A helix-borne tyrosine stands out in the binding site on the target, an Activator of Hsp90 ATPase homologue 1/2-like C-terminal domain-containing protein from Streptomyces. The binder is an antibody Fv. All structures and outcomes here come from computational prediction rather than measurement, and real binding may differ.

Target: MTDSLPQQPVQGALGRAADGRWSLSLDRELDHPVEEVWAAITEAGQIPRWAPFVPDRDLDAPGPVELPESPGQEQAPRGEVRTVQPPRLLVFTWDEDELRFELTPTGGGTLLRFVHTFADRPQAPGYAAGWHLCLAALTGVLAGLDLPRAVGEEARAHGWEPLHAEYTGLFGEG

Starting design: VH: EVQLVESGGGLVQPGGSLRLSCAASGYLKYMRNLNWVRQAPGKGLEWMGWILRFFRSPIYADSVKGRFTFSLDTSKSTAYLQMNSLRAEDTAVYYCARFNTDGEDKYWGQGTLVTVSS VL: DIQMTQSPSSLSASVGDRVTITCKASQNVGNDLAWYQQKPGKAPKALIYSASNRESGVPYRFSGSGSGTDFTLTISSLQPEDFATYYCQQLYTPPFTFGQGTKVEIK

This is the structural model for those sequences.
């Protein structure tokens, strides 16, 4: 019996995107229907419970979006929703970076493939550790748990530093 | 052009505390990560740690772990370095910086002097 | 931790000289290597990123080369304003360690 909370193995890949940037991919098997996962990743009321940003609208239509890290942030990160194909594919930008969520039904569950495309390779283990914790929090949101966001000193308390070290080793081996 | 400005340095007694600020002017998207670097008088550069902006998740060098805390206030475009249990060997100019790894813009502040002395 | 070792620790040179500074990493850092210039009382100034790419506004006499563990900063014709301390830094993995520095002095 596998607990659905954030005890996920360190698994992921760092590769090259077609445009020469780096791509980080993380996969998660979620014990929830694709429609529930879709709501959790697109609804502005749910996203802040697991992601490092607070969108100013639902991610349900192409176009601009503000992605503040906290409510009321001046000069907040900006994004553009590029692709919305419910309930399967969401692609949006986060400043210069691209975030891609691919959902595949798995017989009552969902396979999520997450891809973060970015230019700054030395941050890759930090991005991986951060998204690892965020995707673990997503699992908790889907299970109806009330978990703190994995940011700041709370991320350190949830094991961000050991995860950073593990992903550093994983990506350094190629 | 983005500028980083450190402030809050000064004279403090051993065992004391001090909070440094790093204020960004201009466009914040270039502050994806923020590093703290110090330089003791007559010595080289020492990386002290960094905080990843989007997750606000810090990594500390062993020399400061447990005594120093990095934080970000994204509403004010300001990073903070809280230094506790200060020692004489913490005397240094403290810089905040963003490093260039792949052609992204980079910035160093001008530095702020912290002197730990009786 | 990745140790960065610069050579030489100091050198004396005349205006017009070709100056070469080396930096050796204790393990493979790919191309994730930066070079900085620092003058007394000033913050470091970035010169080179990704081992060989010149930062905007940096004179063409500065060039970087190398990959993996062995890196070189070259100043093709030293100018009066180039007398400073130079640092390398690996940016492959935290801790993002610096070399100990190379002081370039006027002869």
């Amino acid at each position: 019996m596998t607990d659905s909370l954030p005890q996920q193995p360190v698994q992921g890949a760092l590769g090259r995107a077609a445009d020469g940037r780096w791509s980080l991919s993380l996969d998660r098997e979620l014990d929830h229907p694709v429609e529930e996962v879709w709501a959790a990743i697109t609804e502005a009321g749910q996203i802040p419970r697991w992601a490092p940003f607070v969108p100013d609208r639902d991610l349900d239509a192409p176009g601009p979006v503000e992605l503040p890290e906290s409510p009321g942030q001046e000069q907040a990160p900006r994004g553009e929703v590029r692709t919305v194909q419910p309930p399967r594919l969401l692609v949006f930008t986060w400043d210069e970076d691209e975030l891609r969520f691919e959902l595949t039904p798995t017989g009552g569950g969902t396979l999520l493939r997450f891809v973060h495309t970015f230019a700054d390779r030395p941050q890759a283990p930090g991005y991986a550790a951060g998204w690892h914790l965020c995707l673990a929090a997503l699992t908790g949101v889907l299970a109806g748990l009330d978990l703190p966001r994995a940011v700041g000193e709370e991320a350190r308390a949830h094991g961000w530093e050991p995860l950073h070290a593990e992903y550093t080793g994983l990506f350094g081996e190629g | 052009e983005v500028q980083l400005v450190e402030s809050g340095g000064g004279l403090v007694q051993p065992g004391g505390s001090l909070r440094l600020s790093c204020a960004a002017s201009g466009y914040l998207k270039y502050m994806r990560n923020l590093n703290w670097v110090r330089q003791a008088p007559g010595k080289g550069l020492e990386w002290m740690g960094w905080i990843l902006r989007f997750f606000r998740s810090p990594i500390y060098a062993d020399s400061v772990k447990g005594r120093f805390t990095f934080s970000l206030d994204t509403s004010k475009s300001t990073a903070y370095l809280q230094m506790n249990s200060l020692r004489a060997e913490d005397t240094a100019v403290y810089y905040c910086a963003r490093f260039n790894t792949d052609g992204e813009d980079k910035y160093w502040g001008q530095g702020t002097l912290v002197t730990v002395s009786s | 931790d990745i140790q960065m070792t610069q050579s030489p620790s100091s050198l004396s040179a005349s205006v017009g000289d070709r100056v070469t500074i080396t930096c050796k990493a204790s393990q493979n850092v790919g191309n994730d290597l930066a070079w900085y210039q620092q003058k007394p009382g000033k913050a470091p100034k970035a010169l080179i990123y990704s081992a060989s790419n010149r930062e905007s506004g940096v004179p063409y006499r500065f060039s970087g080369s190398g990959s993996g563990t062995d890196f070189t900063l070259t100043i093709s014709s030293l100018q009066p304003e180039d007398f400073a301390t130079y640092y390398c830094q690996q940016l492959y993995t935290p801790p993002f360690t610096f070399g100990q520095g190379t002081k370039v002095e006027i002869k």

Binder residues are marked VH or VL and numbered sequentially along each chain; unmarked residues, such as that tyrosine, Y127, belong to the target. Each round modifies the incumbent, the best design so far, and is compared with it.

Round 1 swaps VH S57->M in CDR-H2, where the serine rests against W160. The swap is predicted to make the antibody bind better, and the variant becomes the incumbent. Methionine keeps W160 and also reaches A155, so its longer nonpolar side chain probably covers this hydrophobic patch more fully.

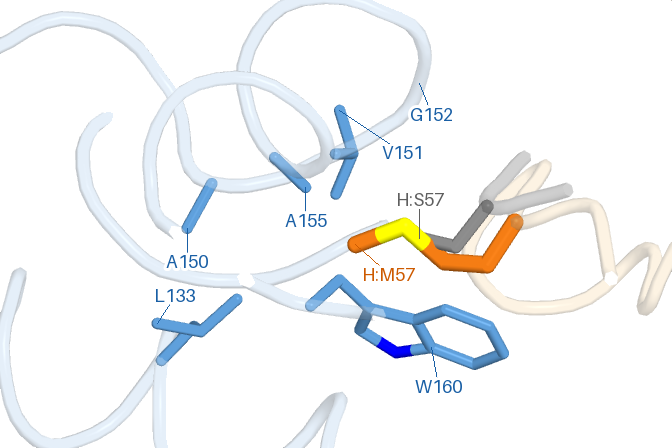
VH S57->M near target A155 and W160, with the old side chain gray, the new one orange and target residues blue. These views use one predicted model apiece and draw its polar contacts as dashes; some don't hold up in repeat predictions, and the text doesn't count them.

Round 2 combines VH R56->D in CDR-H2 with VL Y92->T in CDR-L3. The arginine lies near the similarly charged R149, while the tyrosine lies against R121 and makes a backbone hydrogen bond to it. Were the binder to take on both, the expected result would be a large loss of binding, so the incumbent stays. VL T92 has no persistent contact, VH D56 sits near the acidic E69, and VH R32 trades its salt bridges with E96 and D97 for one with E69. Lost packing and charge repulsion are both plausible causes.

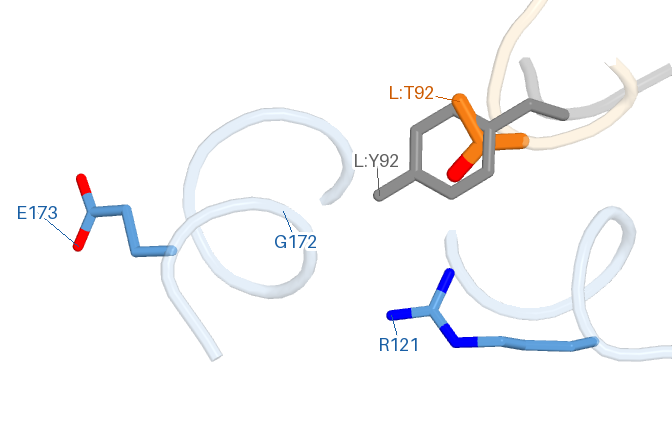
VL Y92->T with target R121, G172 and E173.

Round 3 swaps VL D32->E in CDR-L1, where the aspartate only grazes R121. Of the incumbent and the variant, neither is predicted to be the better binder, and the swap is dropped. The longer glutamate forms a salt bridge with R121, but VH E104 now lies near E96, a repulsion that may offset it.

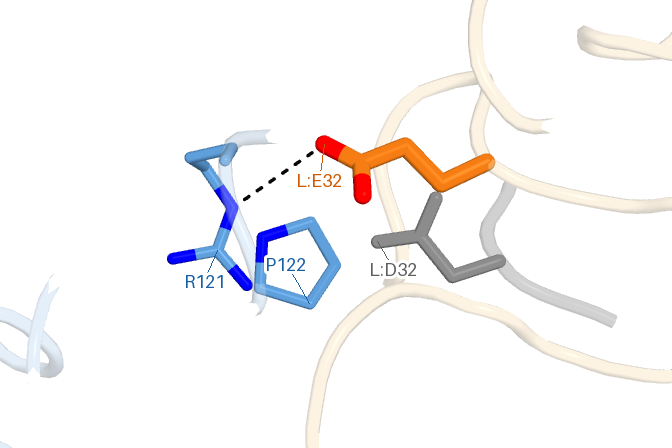
VL D32->E with target R121 and P122.

Round 4 pairs VH R53->Y in CDR-H2 with VL N28->R in CDR-L1. VH R53 forms a salt bridge with E69, and VL N28 has no lasting contact. The variant is expected to bind about as strongly as the incumbent, which remains. The tyrosine hydrogen-bonds to Q73, while VL R28 stays off the target. VH R56 takes over E69 and VH R32 pairs with D95, which may compensate for the missing arginine.

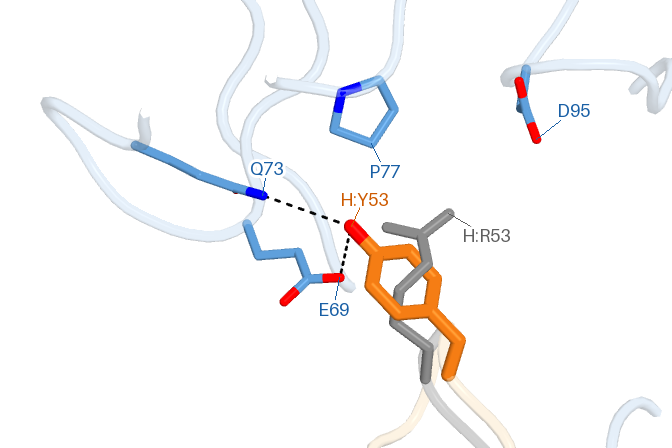
VH R53->Y with target E69, Q73, P77 and D95.

Round 5 makes VH Y27->F in CDR-H1 and VL T93->N in CDR-L3, whose old side chains brush Q75 and T168, respectively. Against the target, the variant is modelled to perform on par with the incumbent and is set aside. The phenylalanine still only skims Q75. The asparagine hydrogen-bonds to R121, perhaps gaining little over bonding to water.

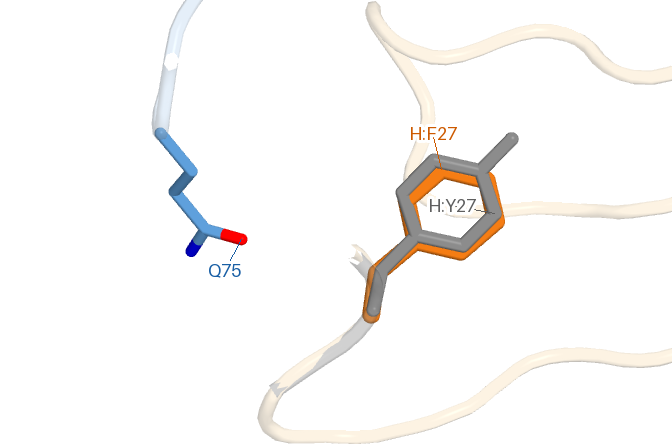
VH Y27->F with target Q75.

Round 6 combines VH M57->S with VH P58->K, both in CDR-H2. The methionine covers A155 and W160, and the proline lightly touches R156, W160 and E161. The swaps are predicted to make the antibody bind worse and are not kept. Serine contacts and hydrogen-bonds to W160 but gives up A155, the lysine makes only glancing contacts, and VH F55 loses its backbone hydrogen bond with G152. Removing methionine probably contributes, given round 1, although the lysine may too.

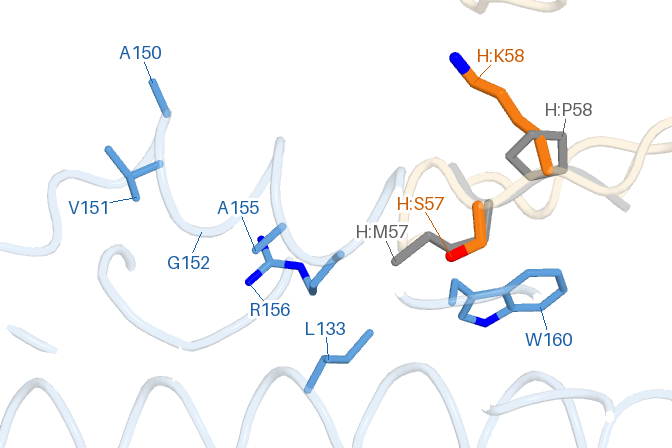
VH M57->S and VH P58->K near target A155, R156 and W160.

Round 7 introduces VH F54->K and VH P58->R in CDR-H2. The phenylalanine lies against W94, and the proline sits loosely by R156, W160 and E161. With both swaps, the predicted result is an improvement in binding, and the variant becomes the incumbent. VH K54 keeps W94, adds Y127 and forms salt bridges with E96 and D97, while VH R58 pairs with E153. Lysine plausibly suits its site by offering a nonpolar stem to the rings and a positive tip to the acids, but neither swap can be credited alone.

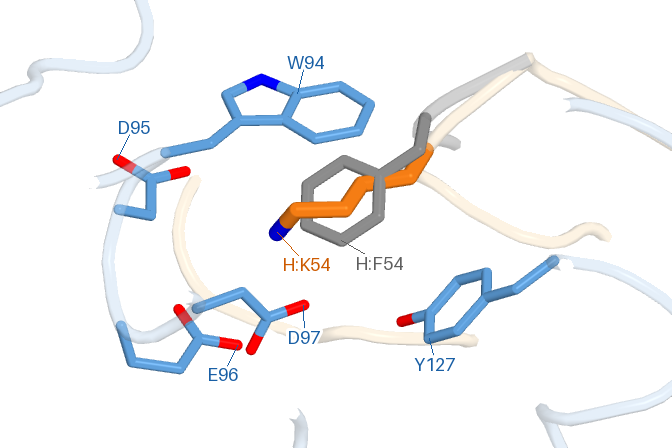
VH F54->K with target W94, D95, E96, D97 and Y127.

Round 8 swaps VH D102->Y in CDR-H3, where the aspartate lies near another acid, D120. Neither design is computed to be the better binder, so the incumbent stands. Tyrosine removes the charge repulsion but makes only faint contact with W22, A119, D120 and R121, suggesting that this position contributes little.

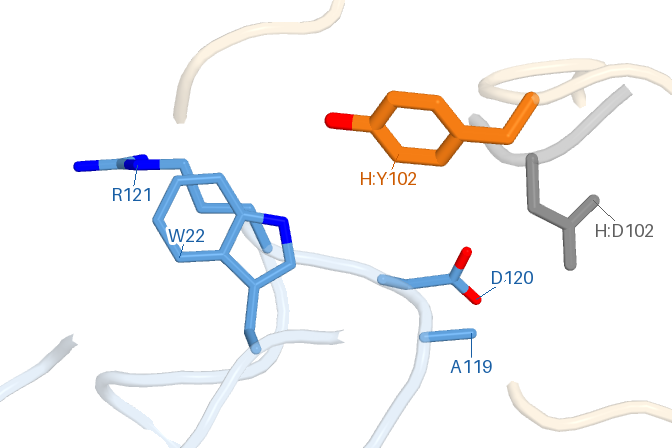
VH D102->Y with target W22, A119, D120 and R121.

Round 9 pairs VH K29->I in CDR-H1 with VH M57->L. The lysine rests on Q75, near the positive R78, and the methionine now contacts G130 and W160. The variant is expected to bind less strongly and is dropped. Isoleucine has no consistent contact, leucine retains only W160, and VH R32 loses a salt bridge with D120. Branched leucine may lack methionine's reach, though either swap could be responsible.

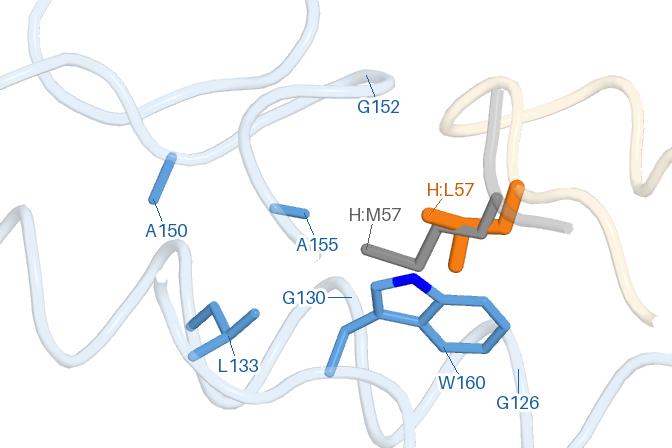
VH M57->L near target G130, A155 and W160.

Round 10 makes VH F55->Y and VH M57->I in CDR-H2. The phenylalanine nestles among P52, W94, Y127, G130, W131 and C134, with a backbone hydrogen bond to G152, and the methionine touches G130 and W160. The variant is predicted to perform far worse than the incumbent, which is retained. No reliable binding arrangement emerges, so contacts cannot explain the result. A hydroxyl in a nonpolar pocket or the branching of isoleucine could be at fault.

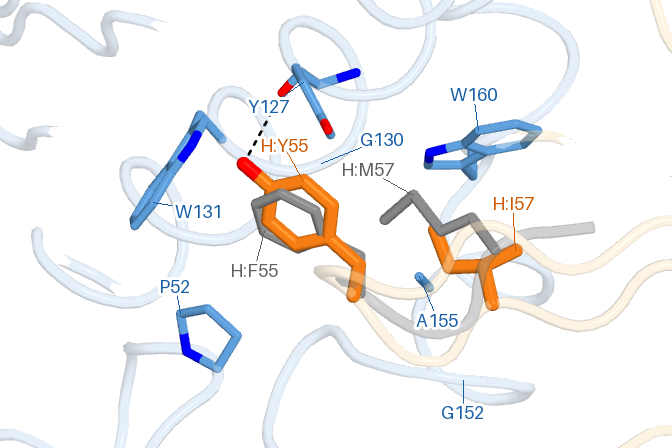
VH F55->Y and VH M57->I near target P52, Y127, W131 and W160.

Round 11 combines VH F55->L with VH R58->S. The phenylalanine occupies the same pocket, and the arginine forms a salt bridge with E153. The swaps are computed to make the antibody bind worse and are not adopted. Leucine keeps P52, Y127 and the G152 bond but loses W94, G130, W131 and C134. Serine gives up E153 and makes a backbone hydrogen bond to R156, while VH K54 shifts from E96 and D97 to D95. An underfilled pocket and lost charge pairing may both matter.

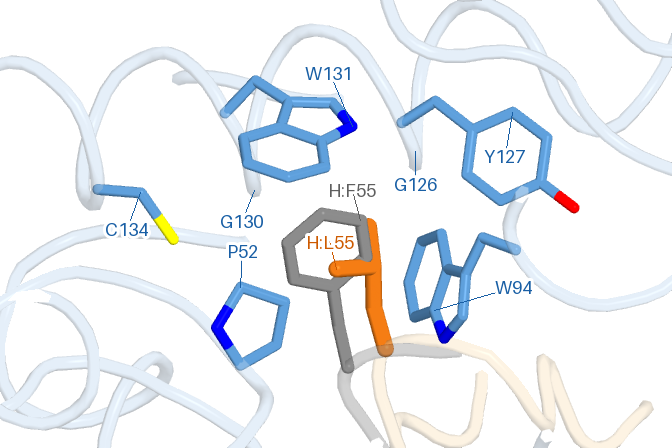
VH F55->L near target P52, Y127, W131 and C134.

Round 12 swaps VH F55->N alone, replacing the ring that lies against Y127, W131 and their neighbours. Were the binder to take this on, the predicted result would be a large loss of binding, and the incumbent stays. The variant cannot be placed on the target with confidence. This isolated swap shows that the position matters, probably because a small polar amide cannot fill a hydrophobic pocket.

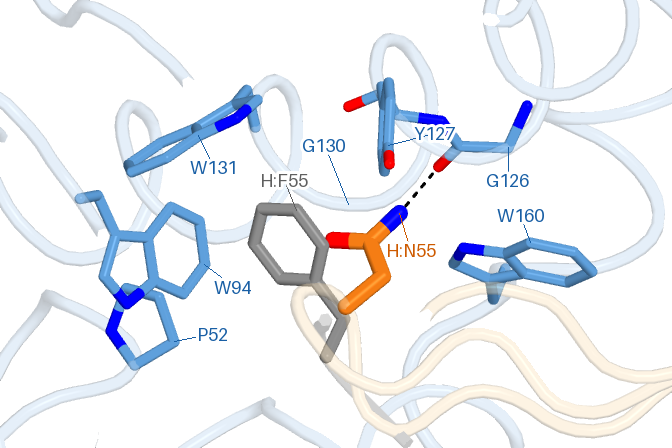
VH F55->N near target P52, W94, Y127 and W131.

Round 13 pairs VH L52->N with VH R56->D in CDR-H2. The leucine rests on Q123, and the arginine now forms a salt bridge with E69. Of the incumbent and the variant, the better predicted binder is the variant, which takes over. VH N52 hydrogen-bonds to Q123 and Y127, while VH D56 lies against G152 and engages R156 through a salt bridge and a backbone hydrogen bond. Either swap may supply the gain. In round 2 the same aspartate lay near E69 and accompanied VL Y92->T, so its value may depend on the surrounding residues.

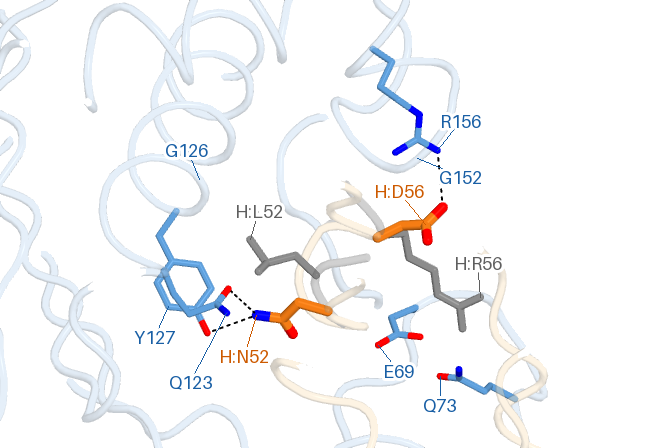
VH R56->D and VH L52->N near target E69, Q123, Y127, G152 and R156.

Round 14 combines VH N33->Y in CDR-H1 with VH R58->E. The asparagine hydrogen-bonds to D120 and Q123, and the arginine pairs with E153 while lying against R156. The variant is expected to bind far less strongly and is dropped. Tyrosine touches D120 and Q123 without those hydrogen bonds, glutamate loses E153, and the VH D56 salt bridge with R156 disappears. The loss of these polar links is the likely cause, though the swaps are not separated.

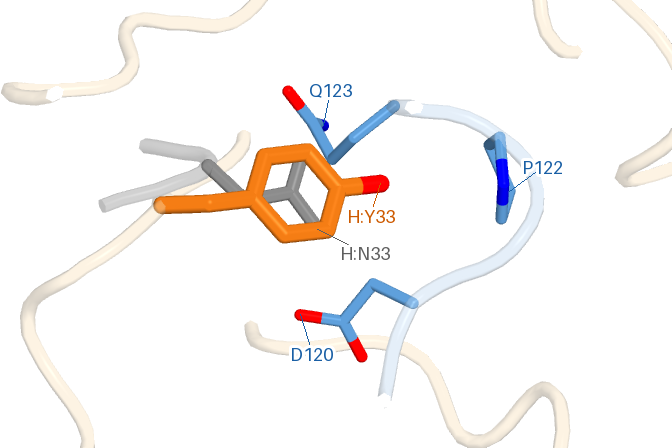
VH N33->Y with target D120, P122 and Q123.

The best design overall comes from round 13. It carries VH L52->N, F54->K, R56->D, S57->M and P58->R, and is predicted to bind far better than the starting design, with a confidently modelled interface.

Final design: VH: EVQLVESGGGLVQPGGSLRLSCAASGYLKYMRNLNWVRQAPGKGLEWMGWINRKFDMRIYADSVKGRFTFSLDTSKSTAYLQMNSLRAEDTAVYYCARFNTDGEDKYWGQGTLVTVSS VL: DIQMTQSPSSLSASVGDRVTITCKASQNVGNDLAWYQQKPGKAPKALIYSASNRESGVPYRFSGSGSGTDFTLTISSLQPEDFATYYCQQLYTPPFTFGQGTKVEIK

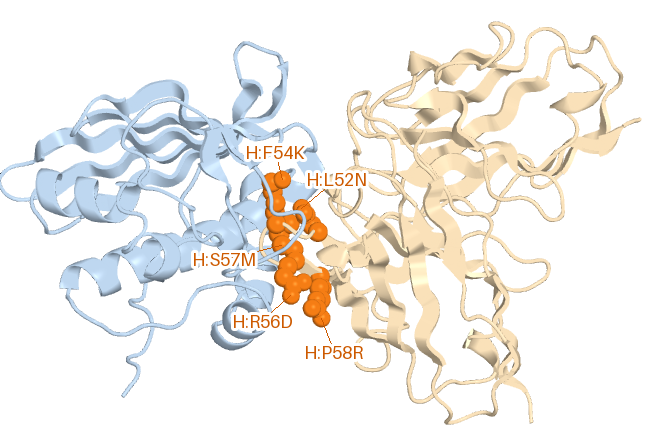
The final complex, with the target pale blue, the binder pale orange and side chains that differ from the start as orange spheres.

The predictions favor an interface carried by CDR-H2, with phenylalanine at VH 55 in the pocket lined by P52, W94, Y127, G130, W131 and C134, and flexible, nonpolar methionine at VH 57 against W160. These positions have the most direct support. On evidence from paired swaps, the predictions also favor lysine at VH 54 near the D95 to D97 acids, arginine at VH 58 for E153, and aspartate at VH 56 where it can reach R156. Asparagines at VH 33 and VH 52 provide hydrogen bonds around D120, Q123 and Y127, and tyrosine at VL 92 holds R121.

They disfavor a small polar residue at VH 55, and every variant that replaces VH F55, VH M57 or VH R58 is predicted to bind worse, though most carry a second swap. The peripheral changes tried at VH 27, VH 53, VH 102, VL 28, VL 32 and VL 93 bring no predicted gain, even when they add a hydrogen bond or salt bridge.